Engineer: The target is an ankyrin repeat domain-containing protein from Flavobacteriaceae: MDRRKFVEKSILFSCSVAVLSSCKATNSLTAEFVKNPLDIEITREFVYYAHSDLTMVKQLFNKFPHIINSTVDWGDGDFESALGAASHVGNEGIANYLIEQGARSDIFTMAMLGLTDNVINYLEKFPDTINCIGPHGYTLLHHSEIGVKSQDLSNYLINKGLKDKFIKTFKK

The starting nanobody, numbered sequentially along its chain, is: QVQLQESGGGLVQAGGSLRLSCAVSGITVSDSHMYWYRQAPGKQRELVAIIPYNGLTFYADSAKGRFTISRDNTKNTVYLQMDNLKPEDTAVYYCNALSSSDEYWGQGTQVTVSS

Predicted complex (target, then binder):
């Protein structure tokens, strides 16, 4: 008997078993938790264009405003958001546009934009995040050396022992 | 010492094709992020294509659908296949490599597309 977690699963089978077979819905937990996801092709294109094409980013956002936080798994957990794409290539213009439209920022974007005190304050509270992995394995050191290029941030990261600009963690 | 050597540039008529090569020594292409950049006269250097170590490919809008970045790990070489070339593709094309901690640039190869 699999009683462990699925007292709550009994609720998911709320169709009366004794009534009619029409109440016996095909029960997929994934179907009940995921409703009307955004079109994967549109979200993938948005992330793709966020590397270098502000015109296409604006056109796609104006047509599909809910794609602002689109994030793609390129494979093996290599996740990249549109803002993350602009950030690791150092495209300040696209990054600023996305932020102004409400994109979620992160520590990698802050590093690329030269928000040195914000990054340092975060790392002093959460020191182990210095080893965090961005899209395609890019590190905070990479981001600090592209875009605005905050020398103070780069020096801080190097002094804390971060030497790598990317880490090979995703399958080739 | 790390060296990136571009070749395959030249003069080509509009609509034609070229394949650029970047022969790499001193680092392993399949362990690196590899890039093609270009710089037209009087313009800033711009990204054309990326192939990260994990083998994905990303293209600038101006290159999408016409250019293909690839690599041959046995020859330690990266390629840029350029099809349907246009006069605005005229530029010096640079190979760029990021190993885990260091960045390297080639000397560039001239591509000239005549109308």

How does it sit?

Analyst: The binder's CDR1 residues His33 and Tyr35 meet the target's His136 and Tyr138, while Asp31 forms salt bridges with target Lys168 and Lys172. In CDR2, Tyr53 lies along the target's C-terminal loop, and Leu56 and Phe58 cover target Trp74. CDR3 runs beside target Asp164 to Phe166. All structures and binding changes here are computed, and none is confirmed by measurement.

Engineer: What does Y59H do in CDR2?

Analyst: Predicted affinity is higher, so this becomes the template, the design that further edits build on. Tyrosine packed against target Tyr48 and hydrogen-bonded to it through the backbone. Histidine keeps that bond, adds another to Tyr48 and makes a backbone bond to target Ser52. These polar links may outweigh the packing that position 59 and binder Lys64 lose against Tyr48.

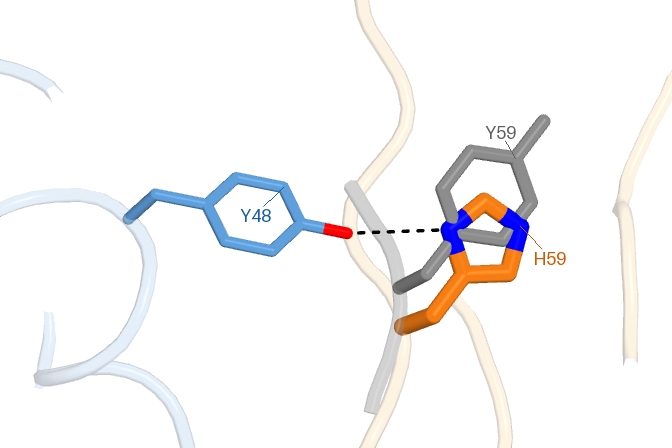
Y59H beside target Tyr48, with the old side chain gray, the new one orange and target residues blue. Here and below, any dashes link polar atoms that lie close in one sampled model; only those that persist from model to model count as bonds in the text.

Engineer: And S99E+E103D in CDR3?

Analyst: The modelled interface improves, and both edits carry forward. Position 99 only grazes target Phe166 before and after, while Asp103 comes just within reach of target Lys165. Binder Lys64 also gains packing and a hydrogen bond with target Tyr49. Extra negative charge may suit the lysine-rich target loop, but neither edit can be credited alone.

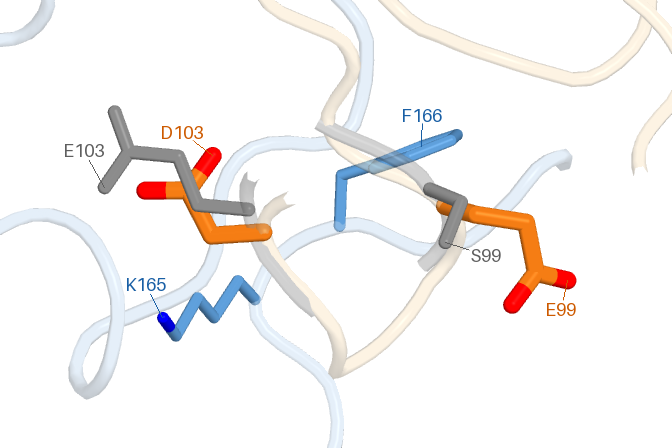
S99E+E103D with target Lys165 and Phe166.

Engineer: How about S32Q+L56F?

Analyst: That pair is expected to hurt. In CDR1, glutamine brushes target Phe166 as serine did, and Phe56 rests on target Trp74 as leucine did. The larger side chains find no new partners, and the contacts leave the decline unexplained.

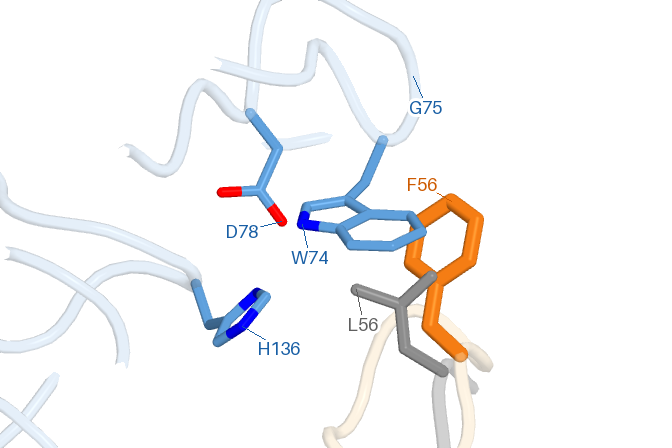
L56F with target Trp74, Gly75, Asp78 and His136.

Engineer: What happens with S101G?

Analyst: Predicted affinity is much lower. Both residues make only glancing contact with target Lys163, Asp164 and Lys165. Glycine might loosen CDR3, though the contacts themselves show no cause.

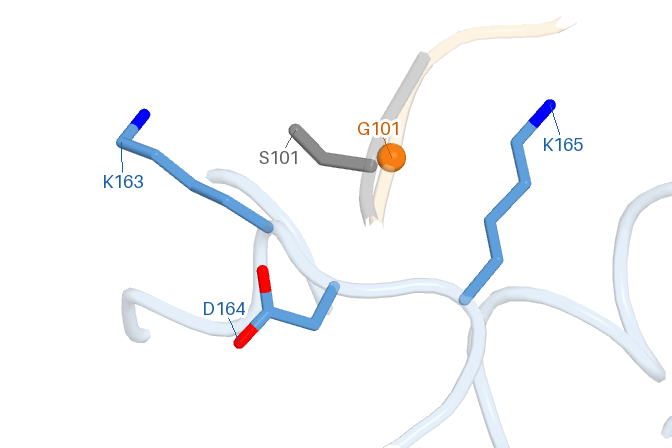
S101G with target Lys163, Asp164 and Lys165.

Engineer: What about T57S+L98I?

Analyst: This design is expected to be a weaker binder. Position 57 stays at the fringe of target Tyr48, and Ile98 packs against target Lys165 and Phe166 just as leucine did. With the same partners throughout, the reason is unclear.

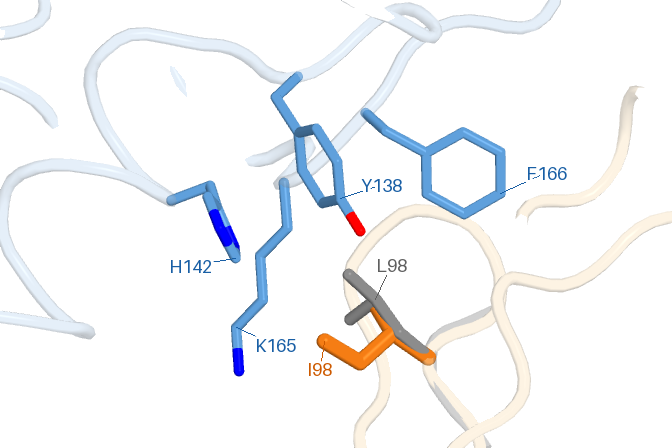
L98I with target Tyr138, His142, Lys165 and Phe166.

Engineer: And S32N+H59Y, which restores the tyrosine?

Analyst: The modelled interface deteriorates. Asn32 still only skims target Phe166. Position 59 exchanges its hydrogen bond to target Tyr48 for a backbone bond to target Ser52, and binder framework residue Leu47 loses its packing on target Val89. That fits the earlier preference for histidine, although Asn32 may contribute.

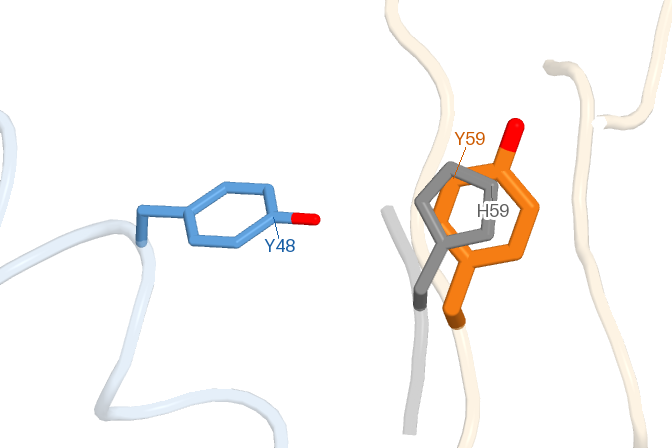
H59Y with target Tyr48.

Engineer: What does H33W do?

Analyst: It is predicted to diminish binding sharply. His33 nestled among target His136, Tyr138 and Phe166 and hydrogen-bonded to the His136 backbone. The tryptophan design has no reliable pose, so its contacts are unknown. Its larger ring is probably too much for that space.

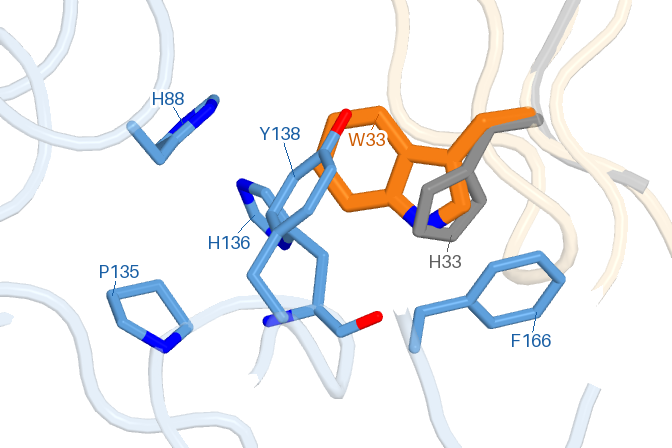
H33W laid onto the earlier design's pose, with target His88, Pro135, His136, Tyr138 and Phe166.

Engineer: How does L56S+S100H fare?

Analyst: It is expected to hurt badly, and it cannot be placed on the target with confidence. Leu56 covered target Trp74, while Ser100 hydrogen-bonded to target Asp164 and paired backbones with Lys165 and Phe166. Losing a hydrophobic contact or crowding that pairing could each be responsible.

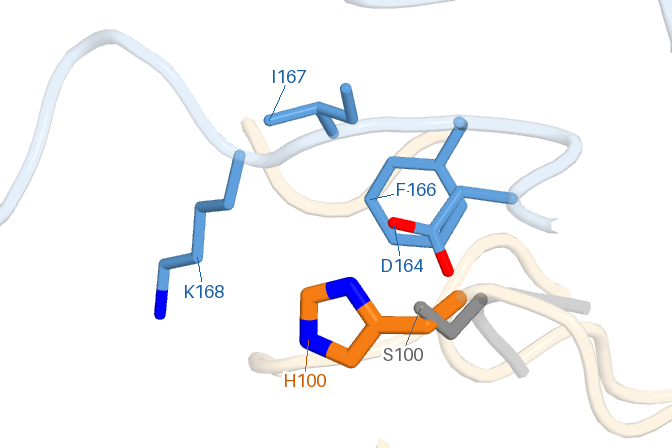
S100H with target Asp164, Phe166, Ile167 and Lys168.

Engineer: And L98Y by itself?

Analyst: Predicted affinity is lower. Tyrosine keeps leucine's packing on target Lys165 and Phe166, adds Tyr138 and His142, and hydrogen-bonds to His142. Binder Ser100 also gains a bond to the Phe166 backbone. Elsewhere, however, binder Leu47 loses target Val89, and binder Lys64 loses its bond to target Tyr49. The ring may shift the whole nanobody, so local gains can carry distant costs.

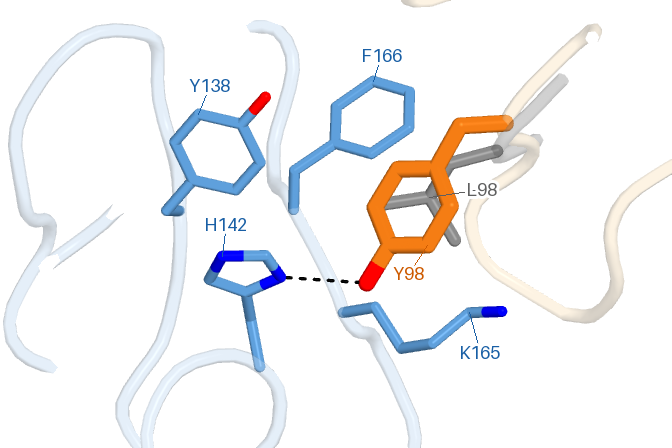
L98Y with target Tyr138, His142, Lys165 and Phe166.

Engineer: What about Y53M+L56I?

Analyst: The modelled interface deteriorates severely, leaving no trustworthy pose. Tyr53 packed against target Phe166, Lys168, Phe170 and Lys172 and hydrogen-bonded to the backbone of Thr169 and Phe170. Methionine has neither its ring nor its hydroxyl, a plausible cause, but isoleucine could also fit target Trp74 less well than Leu56 did.

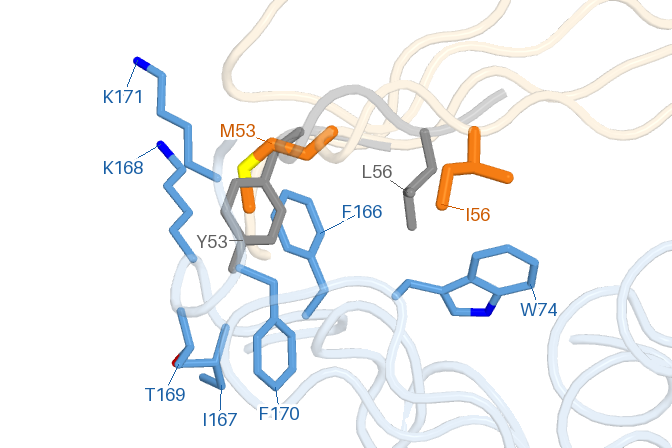
Y53M+L56I with target Trp74 and the stretch from Phe166 to Lys171.

Engineer: And Y53H+T57I?

Analyst: This is expected to be a far weaker binder, again with an uncertain pose. Histidine is aromatic but shorter, and may not reach the target backbone as tyrosine did. Thr57 had little contact with target Tyr48, so suspicion falls on position 53, though no design changes it alone.

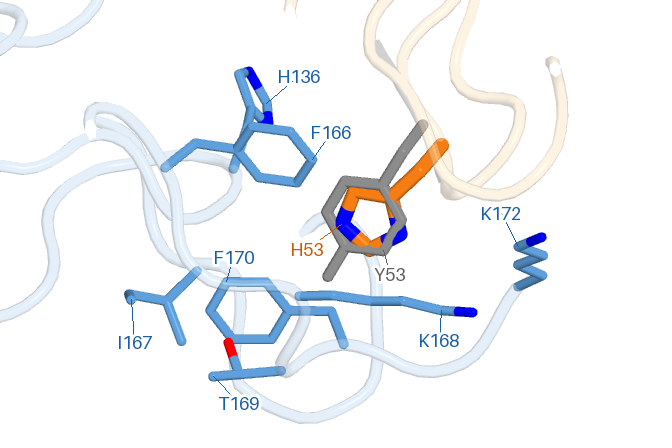
Y53H with target His136, Phe166 to Phe170, and Lys172.

Engineer: What does P52F do in CDR2?

Analyst: It is predicted to boost binding, and it joins the template. Proline packed only against target His136, whereas phenylalanine also reaches His88 and Tyr138. Filling this aromatic patch appears to outweigh the loss of a hydrogen bond from binder His59 to target Tyr48.

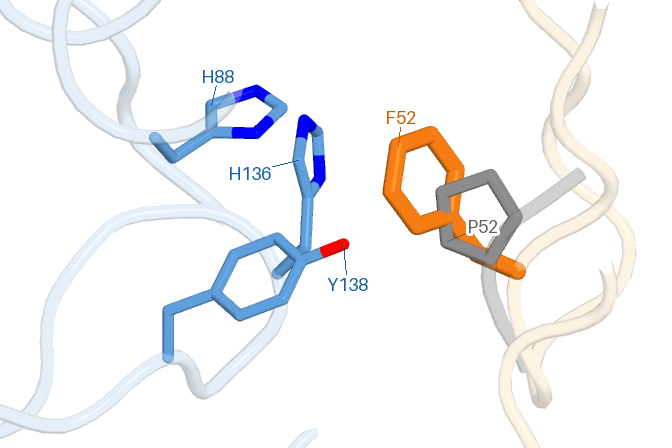
P52F with target His88, His136 and Tyr138.

Engineer: How about N54T+S101Q?

Analyst: The pair is expected to help, and both edits are kept. Asn54 was by now only loosely near target Asp78 and Phe170 to Lys172, and threonine just grazes that latter stretch. Gln101 goes beyond serine's light touch, packing against target Lys163 and Asp164 and hydrogen-bonding to Asp164. Its reach is the likelier explanation, but the edits are not separated.

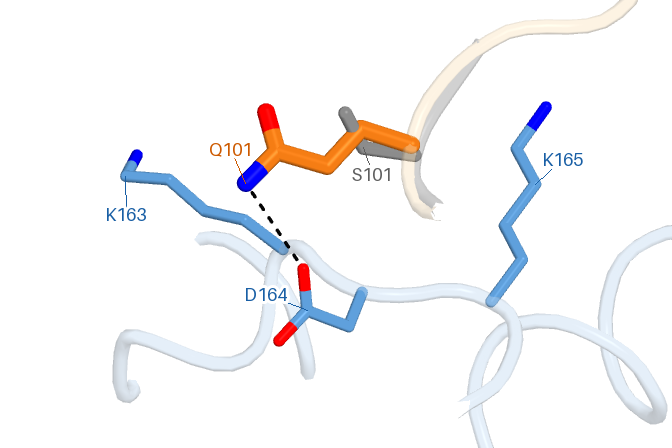
S101Q with target Lys163, Asp164 and Lys165.

Engineer: And S30T in CDR1?

Analyst: Predicted affinity is essentially unchanged, so the template keeps serine. Both residues hydrogen-bond to target Lys172 through their backbone, which probably makes the added methyl group unimportant.

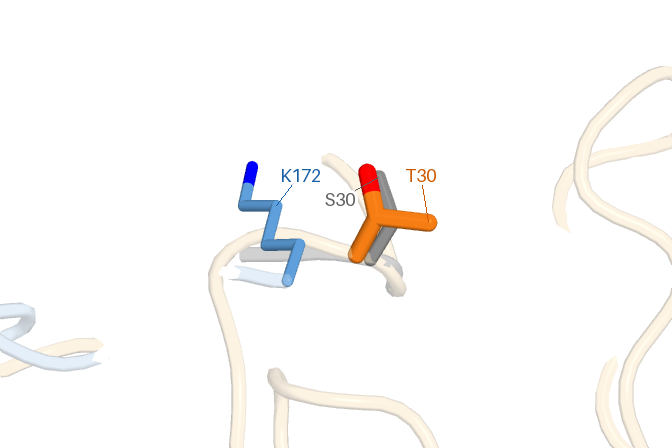
S30T with target Lys172.

Engineer: What happens with T54S+S100E?

Analyst: The pair is predicted to diminish binding. Ser54 retains only a faint contact with target Lys172. Glu100 keeps the backbone pairing with target Lys165 and adds pairing and packing with Phe166, but it replaces serine's hydrogen bond to target Asp164 with a nearby like charge. Repulsion is plausible, although position 54 may share the cost.

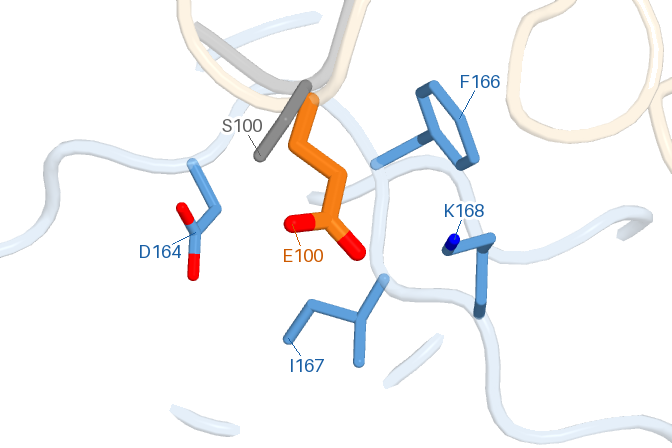
S100E with target Asp164, Phe166, Ile167 and Lys168.

Engineer: Which design comes out best overall?

Analyst: The template carrying P52F+N54T+Y59H+S99E+S101Q+E103D. Its predicted affinity is much higher than the start's, and its modelled interface is confident, with binder Asp103 now forming a salt bridge to target Lys165.

Its sequence is: QVQLQESGGGLVQAGGSLRLSCAVSGITVSDSHMYWYRQAPGKQRELVAIIFYTGLTFHADSAKGRFTISRDNTKNTVYLQMDNLKPEDTAVYYCNALESQDDYWGQGTQVTVSS

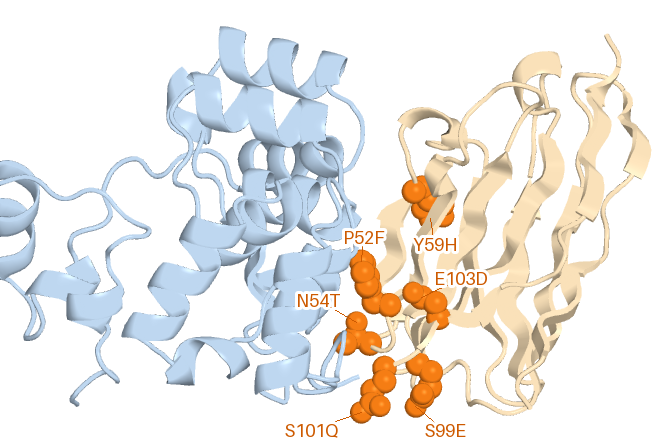
The whole final complex, with the target pale blue, the binder pale orange and side chains that differ from the start as orange spheres.

Engineer: So what does this target want from a binder?

Analyst: The predictions favor rings of the appropriate size around target His136 and Tyr138: histidine at binder position 33 and phenylalanine at 52. They favor Tyr53 along the target's C-terminal loop, His59 beside target Tyr48, and leucine at 56 and 98 against target Trp74 and Phe166 respectively. Neutral hydrogen-bonding side chains, Ser100 and Gln101, suit target Asp164, while the acidic Asp31 and Asp103 meet the neighboring lysines.

They argue against tryptophan at 33, tyrosine at 98 and glycine at 101. Less certainly, because those edits come in pairs, they also argue against replacing Tyr53 or Leu56, or putting a bulky or acidic residue at 100.